# Shaping a nanobody against YoeB

The target is the endoribonuclease YoeB from an Actinomycetes bacterium, and the binder is a 124-residue nanobody. All structures and binding outcomes here are computed predictions, and none comes from an assay.

Target sequence: MAKRLETFRLTPKAEKDLAHWHRANKAYVEKIDKLIGAIMTSPFEGIGKPEQLVGILEGHWSRRISGKDRLVYYVDGSELVVTQLRHHY

Starting nanobody: QVQLQESGGGLVQPGGSLRLSCAASGRTSNYYGEGWFRQAPGKGREFVASINRIDGDTDYTDSVKGRFTISRDNAKNTMYLQMNNLKPEDTATYYCARFQTLSNYSSPERAAHWGQGTQVTVSS

Computed backbone of the complex, before any changes:
């Protein structure tokens, strides 16, 4: 049973991804905001097809923003850490 | 914890100008938006202007568009509101605020931190 989280932050990489979405598609910013709220309430279930990642990203999870773009995150205690918000080519 | 301090308020004649400052001090916390709100006696706290920390995008309430400009000096950790062509209806206590959400900076209930306020009075 997942615990409700208390805080969140974006890494510098995630902040750059967010800046991209502010310029390119503001509807994705709203979606990301909703996904973060959902993750804060229930970190490993809920909207956006939560998926546990493997390999070098073990311990990370993802939520779908759209098509190929994912919100990638991990939980550190009661803090949500968002590491990526965009597929990088 | 962050502390916000407004300054630059005062008494000005209609048509005049003022520049408000909001200096932030204390531990830097994550925030993604900041803005100005105002409250006249007997009224609720109303949105004036906001600026997004990530891309610098700004938003204004309709009654101040073209007259007020929000800006930020990152080196000084200070946000500004340049108020030109002031009118009596601009009279209010002005508050700065910071937001930890990624969007929607026009709702005062979403603010995470508030300053103490500075009075702006526009009177002949």
């Amino acid at each position: 049973m997942a615990k409700r989280l208390e805080t969140f932050r974006l890494t510098p990489k995630a902040e750059k991804d967010l800046a991209h979405w502010h310029r390119a598609n503001k509807a994705y910013v709203e979606k990301i905001d909703k996904l973060i709220g959902a993750i804060m309430t229930s970190p490993f279930e809920g909207i956006g097809k939560p998926e546990q990642l493997v390999g070098i990203l073990e311990g990370h999870w993802s939520r779908r923003i759209s098509g190929k773009d994912r919100l990638v995150y991990y939980v550190d205690g009661s803090e949500l850490v968002v590491t990526q918000l965009r597929h990088h080519y | 914890q962050v502390q916000l301090q407004e300054s630059g308020g005062g008494l000005v004649q209609p048509g005049g100008s003022l520049r408000l400052s909001c200096a932030a001090s204390g531990r830097t916390s994550n925030y993604y938006g900041e803005g100005w709100f105002r409250q006249a006696p007997g009224k609720g706290r109303e949105f004036v202007a906001s600026i997004n920390r990530i891309d610098g995008d700004t938003d204004y309430t309709d009654s101040v568009k073209g007259r007020f400009t929000i800006s930020r000096d990152n080196a000084k950790n200070t946000m500004y509101l340049q108020m030109n062509n002031l009118k009596p209806e601009d009279t209010a206590t002005y508050y700065c605020a910071r937001f930890q959400t990624l969007s929607n900076y026009s709702s005062p209930e979403r603010a995470a931190h508030w300053g103490q306020g500075t009075q702006v009075t526009v009177s002949s």

The site spans a strand of the target (F8, R9, L10) and a helical surface (E15, L18, A19, H22, R23, K26, V29, E30, I32, D33, I36). Residues are numbered sequentially along each chain, without an antibody numbering scheme.

The nanobody starts with all three binding loops engaged. In CDR1, N30 and Y32 lie against the strand. In CDR2, R53, I54, D55 and D57 meet the target between E15 and K26. In CDR3, L102 sits among hydrophobic side chains, with S103 beside the target's D33. Every mutation is made in the nanobody and judged against the running best, initially this starting design.

## 1. How does S103A change binding?

It leaves predicted binding about as is. Alanine gives up serine's hydrogen bond to the target's D33 and only brushes V29, E30 and D33, while the binder's Y32 loses contact with L10. The hydroxyl seems dispensable here, but removing it gains nothing, so the starting design stays.

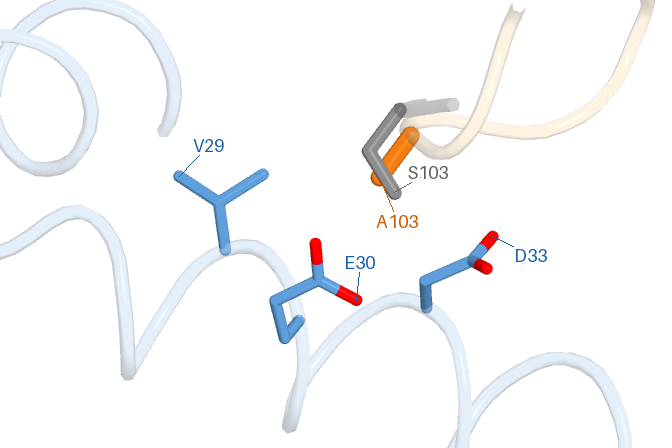
S103A near target V29, E30 and D33, with the old side chain gray, the new one orange and target residues blue. In every panel, a dashed line is a polar contact in that particular model; a bond that most other predictions lack is treated as absent in the text.

## 2. Does R53Y + L102I favour binding or disfavour it?

Neither, the prediction suggests. Arginine's salt bridge to the target's E15 disappears, and tyrosine finds no lasting partner. Isoleucine keeps leucine's contacts with the target's F8, L18, D33 and I36 and adds I32. A loss and a gain may cancel, or both may be minor. Neither mutation is kept.

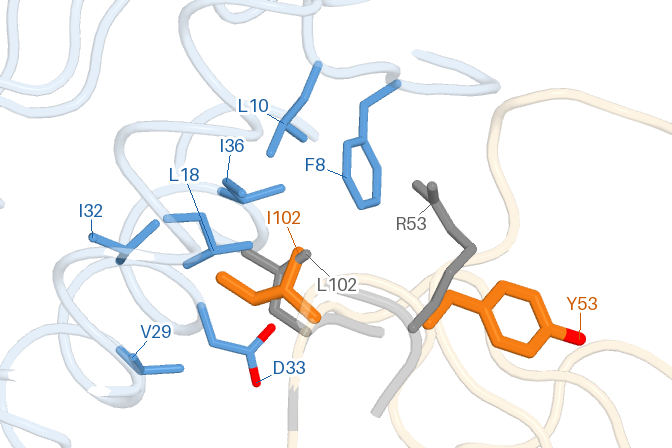
R53Y + L102I, with target residues including F8, L18, I32 and I36.

## 3. Could Y32P weaken the interaction?

Yes, it is predicted to weaken it. Tyrosine rests on the target's F8 and L10 and hydrogen-bonds to the L10 backbone. With proline, no reliable bound arrangement emerges. Proline lacks the aromatic ring and hydroxyl and may also distort CDR1. Y32 stays.

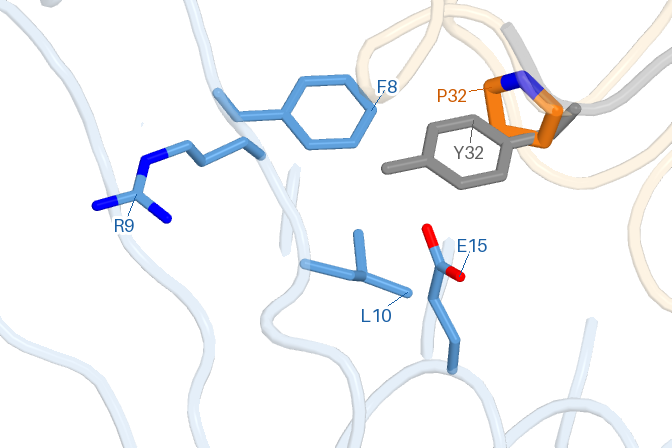
Y32P beside target F8, R9, L10 and E15.

## 4. How does L102P look for binding?

Poor: predicted binding deteriorates. Leucine reaches the target's F8, L18, D33 and I36, whereas the proline design cannot be placed with confidence. Proline is probably too short to fill this largely hydrophobic space, and it restricts the CDR3 backbone. L102 stays.

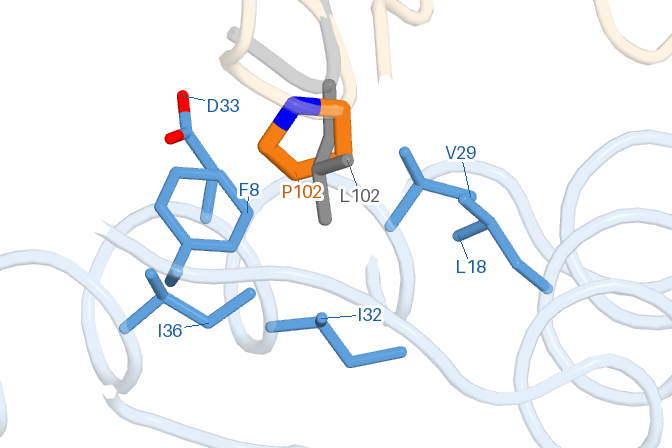
L102P among target F8, L18, I32, D33 and I36.

## 5. Is Y32D favourable or unfavourable?

It is predicted to disfavour binding and is dropped. Tyrosine's packing and hydrogen bond at the strand give way to an uncertain complex. A short, charged aspartate is probably a poor substitute for a ring beside the target's nonpolar F8 and L10.

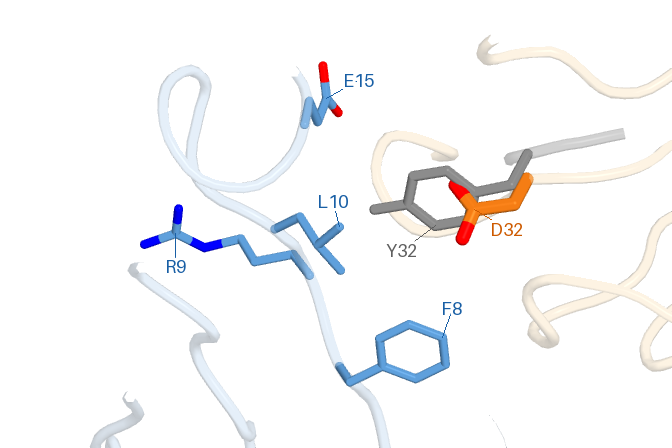
Y32D beside target F8, R9, L10 and E15.

## 6. What does D57E do to binding?

Modelled binding stays much the same. Glutamate forms the salt bridge to the target's K26 that aspartate already made. Lysine's flexible side chain can presumably meet an acid of either length. D57 stays.

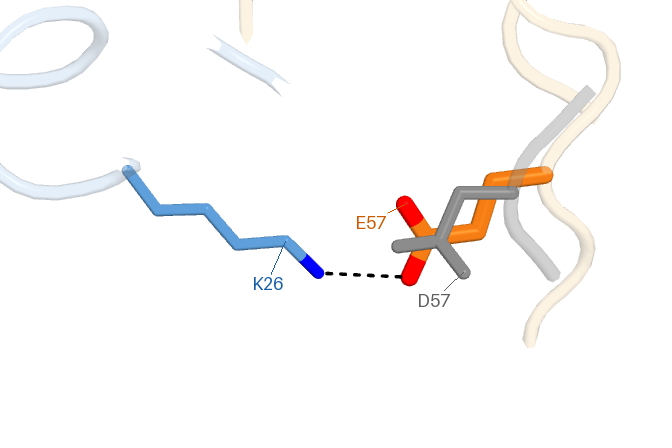
D57E opposite target K26.

## 7. Does L102F help binding or hinder it?

Neither, according to the prediction. Phenylalanine keeps leucine's partners, adds the target's L10 and I32, and makes backbone hydrogen bonds to H22 and D33. The binder's Q100 also settles against F8. The space evidently accepts a larger hydrophobic group, though the contacts do not explain why nothing is gained. L102 stays.

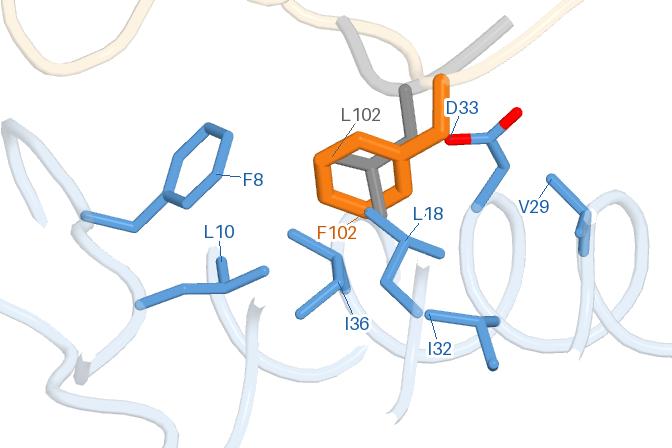
L102F among target F8, L10, L18, I32, D33 and I36.

## 8. Could N52Y weaken the interaction?

Unlikely; it is predicted to strengthen it greatly. Asparagine in CDR2 only grazes the target's H22, while tyrosine packs against it. The binder's D57 now touches H22 too, and S103 gains a backbone hydrogen bond to D33. A broad aromatic ring suits histidine's flat side chain and may seat the neighbouring loops better. This design becomes the running best.

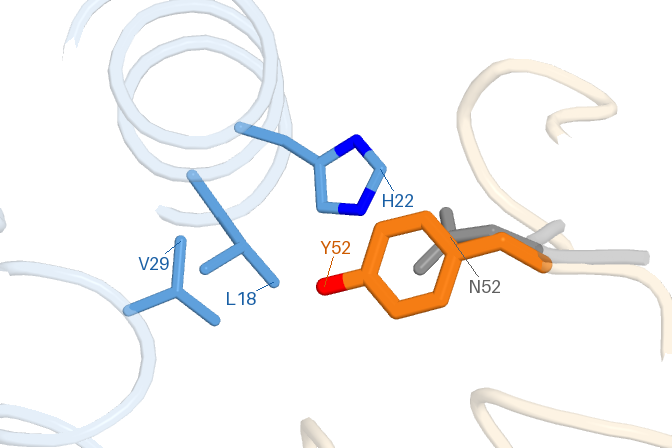
N52Y near target L18, H22 and V29.

## 9. How does S103W look for binding?

Poor, with weaker binding expected. Serine hydrogen-bonds to the target's D33 through both side chain and backbone. Tryptophan trades those bonds for packing on V29, E30 and D33. Since alanine was tolerated earlier, bulk against this acidic patch is a likelier problem than the missing hydroxyl. The mutation is dropped.

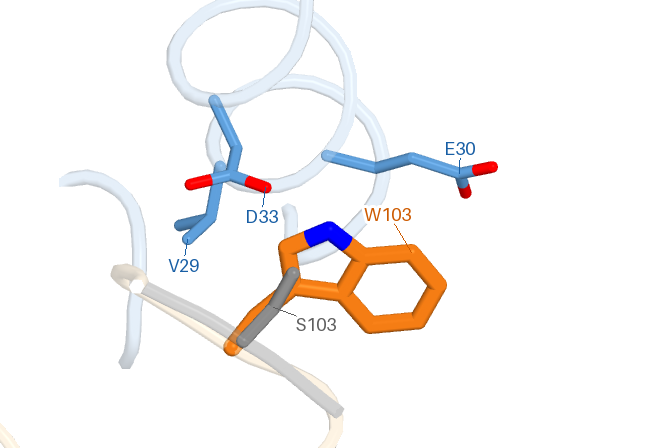
S103W against target V29, E30 and D33.

## 10. Is Y52S favourable or unfavourable?

It strongly disfavours predicted binding. Serine makes no lasting contact where tyrosine lay against the target's H22. The binder's D57 also loses its packing on H22, and although I54 picks up that contact, it does not appear to replace the ring. Y52 stays.

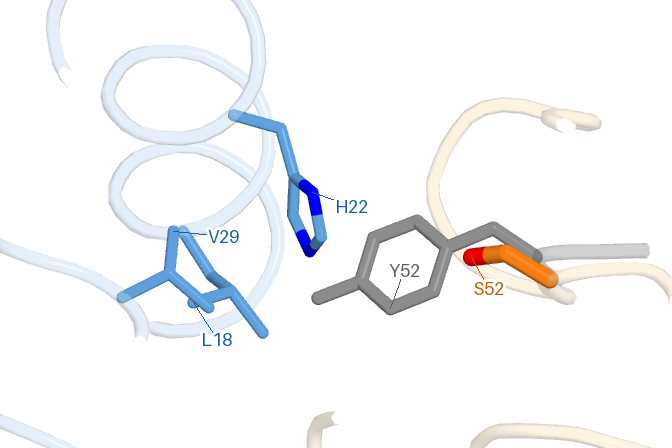
Y52S near target L18, H22 and V29.

## 11. How does I54G + S103A change binding?

It sharply erodes predicted binding. In the running best, I54 touches the target's A19 and S103 bonds to D33, but the double mutant has no dependable placement. Glycine removes a hydrophobic side chain and may loosen CDR2. It is the likelier cause, given that S103A was neutral in the starting design, but it is not tested alone. Both are dropped.

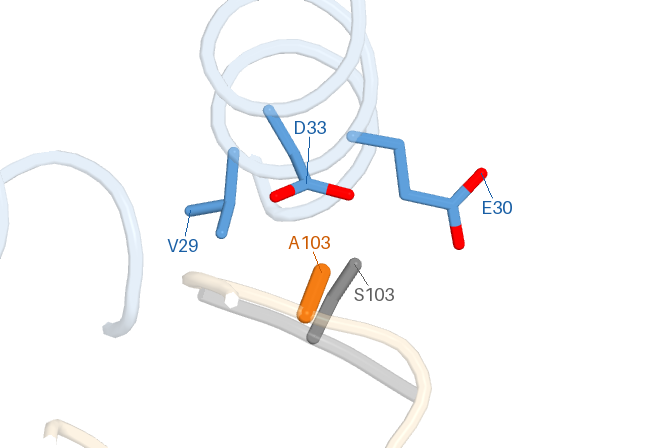
The S103A mutation of this pair, near target V29, E30 and D33.

## 12. Does D55N + Q100W favour binding or disfavour it?

It disfavours it heavily in the prediction. Beforehand, D55 hydrogen-bonds to the target's H22, and Q100 in CDR3 only skims F8. Afterwards, the binding arrangement is uncertain. Removing the acid could weaken the bond to histidine, and tryptophan could crowd the strand, but these effects cannot be separated. Neither mutation is kept.

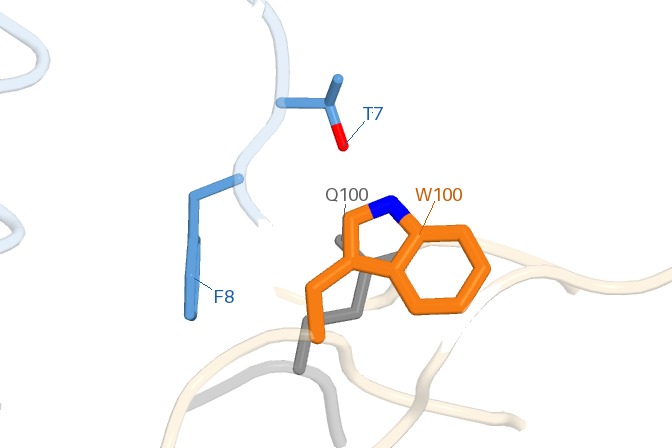
The Q100W mutation of this pair, near target T7 and F8.

## 13. Could I54D + D55N weaken the interaction?

Yes, a large weakening is predicted. I54's contact with the target's A19 and D55's bond to H22 give way to a complex that cannot be modelled confidently. Aspartate at 54 would put a charge near the target's nonpolar L18 and A19 and acidic E15. D55N features in this design and the previous one, so it may contribute too. Both mutations are dropped.

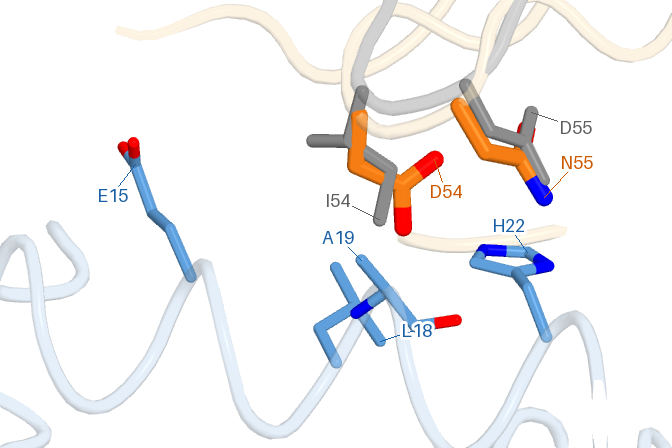
I54D + D55N beside target E15, L18, A19 and H22.

## 14. How does I54V look for binding?

Promising: predicted binding improves. Isoleucine in the running best packs only on the target's A19, while valine meets E15, L18 and A19. Valine keeps the branched hydrophobic shape with one carbon fewer, which may let CDR2 nestle closer to the helix. This design, carrying N52Y + I54V, becomes the running best.

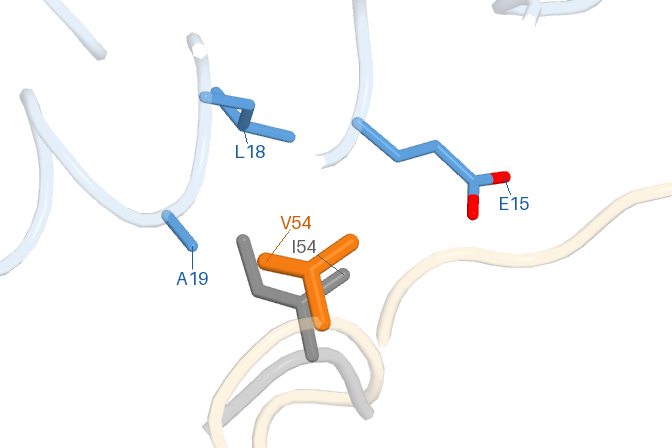
I54V against target E15, L18 and A19.

## 15. Is Y32S favourable or unfavourable?

It disfavours computed binding. Serine retains a hydroxyl but loses both the packing on the target's F8 and L10 and the hydrogen bond to the L10 backbone. Together with proline and aspartate, this suggests that the position needs tyrosine's reach and ring. Y32 stays.

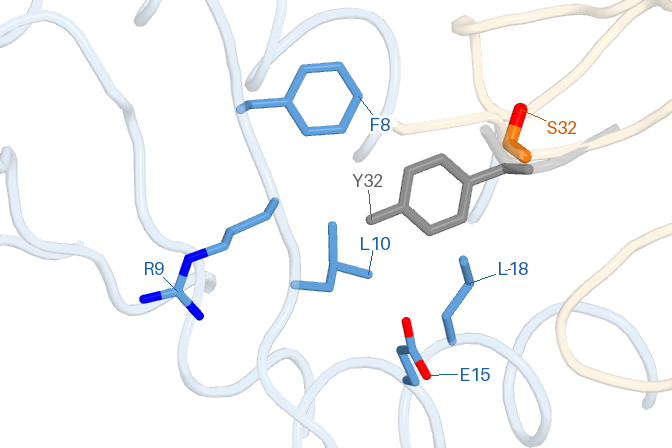
Y32S near target F8, R9, L10, E15 and L18.

## 16. What does Y52H do to binding?

It erodes predicted binding severely. Tyrosine by now packs on the target's L18 as well as H22, and histidine keeps only H22. Touching H22 with a ring is apparently not enough, and the smaller, more polar histidine probably covers this surface less well. Y52 stays.

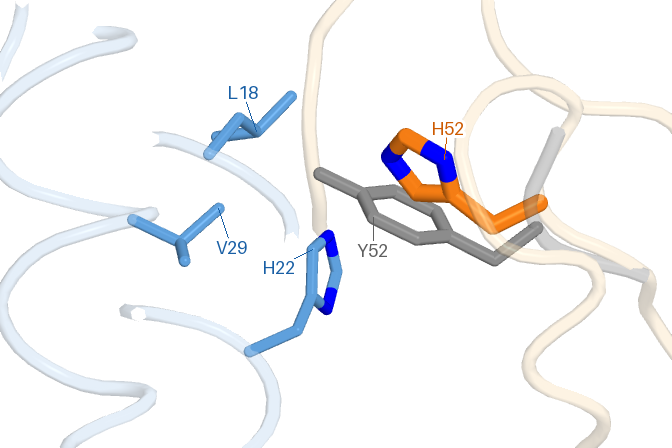
Y52H near target L18, H22 and V29.

## 17. Does Y52N + D57G help binding or hinder it?

It is predicted to hinder it greatly. Asparagine touches and hydrogen-bonds to the target's H22 but misses L18. Glycine gives up D57's packing on H22 and its salt bridge to K26, and the binder's D55 loses its bond to H22. Earlier designs suggest that losing tyrosine could account for much of the drop, leaving glycine's share unknown. Neither mutation is kept.

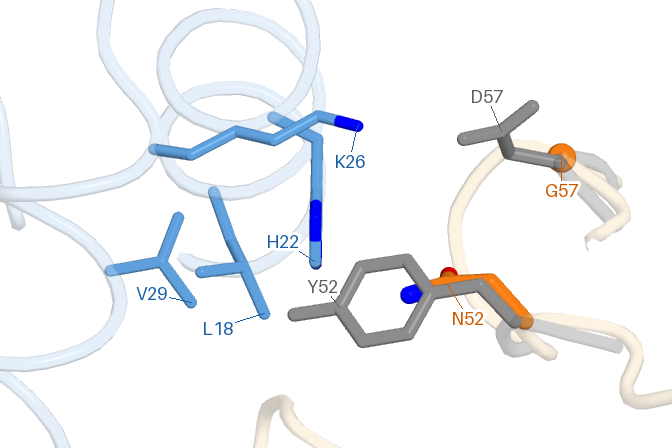
Y52N + D57G near target L18, H22, K26 and V29.

## 18. Could S103A + Y105H weaken the interaction?

Unlikely; the prediction says it should strengthen it. Alanine replaces serine's hydrogen bonds to the target's D33 with packing on E30 and D33. Position 105, also in CDR3, has no persistent target contact as either tyrosine or histidine. The contacts do not clearly explain the gain. S103A alone was neutral in a different background, so neither mutation can take the credit. Both are kept in the new running best.

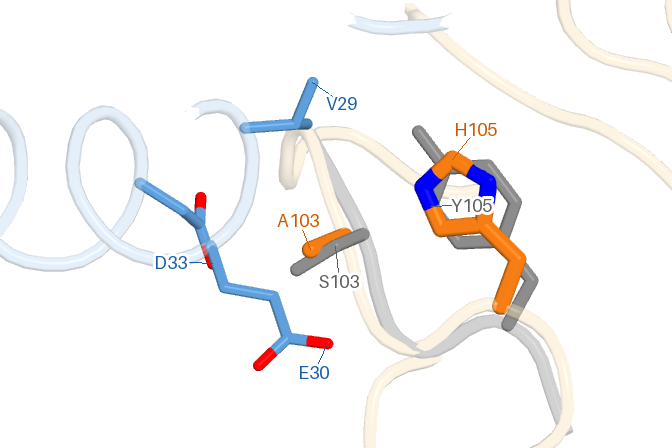
S103A + Y105H, with target V29, E30 and D33.

## What does this target want from a binder?

The best design overall carries N52Y + I54V + S103A + Y105H. It is predicted to bind far better than the start, with a confidently modelled interface.

Final nanobody: QVQLQESGGGLVQPGGSLRLSCAASGRTSNYYGEGWFRQAPGKGREFVASIYRVDGDTDYTDSVKGRFTISRDNAKNTMYLQMNNLKPEDTATYYCARFQTLANHSSPERAAHWGQGTQVTVSS

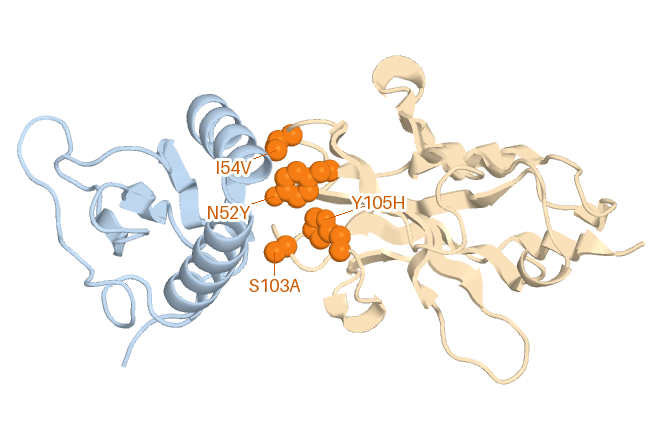
The whole final complex, with the target pale blue, the binder pale orange and side chains that differ from the start shown as orange spheres.

The predictions favour tyrosine at two binder positions: Y32 against the target's F8 and L10, and Y52 against L18 and H22. Position 54 does best with a compact hydrophobic valine beside E15, L18 and A19. Position 102 suits a sizeable hydrophobic group among F8, L18 and I36, with phenylalanine matching leucine and isoleucine tolerated in a double mutant. Position 103 suits a small side chain next to E30 and D33.

Polar contacts surround this packing. In the final model, the binder's R53 pairs with the target's E15, D55 with H22, D57 with K26 and R110 with D33. Either acid serves at 57, and the R53 salt bridge may be dispensable.

The predictions argue against smaller or more polar replacements for either tyrosine, proline at 32 or 102, and tryptophan at 103. Glycine or aspartate at 54, D55N, D57G and Q100W also warrant caution, though each is seen only alongside another mutation.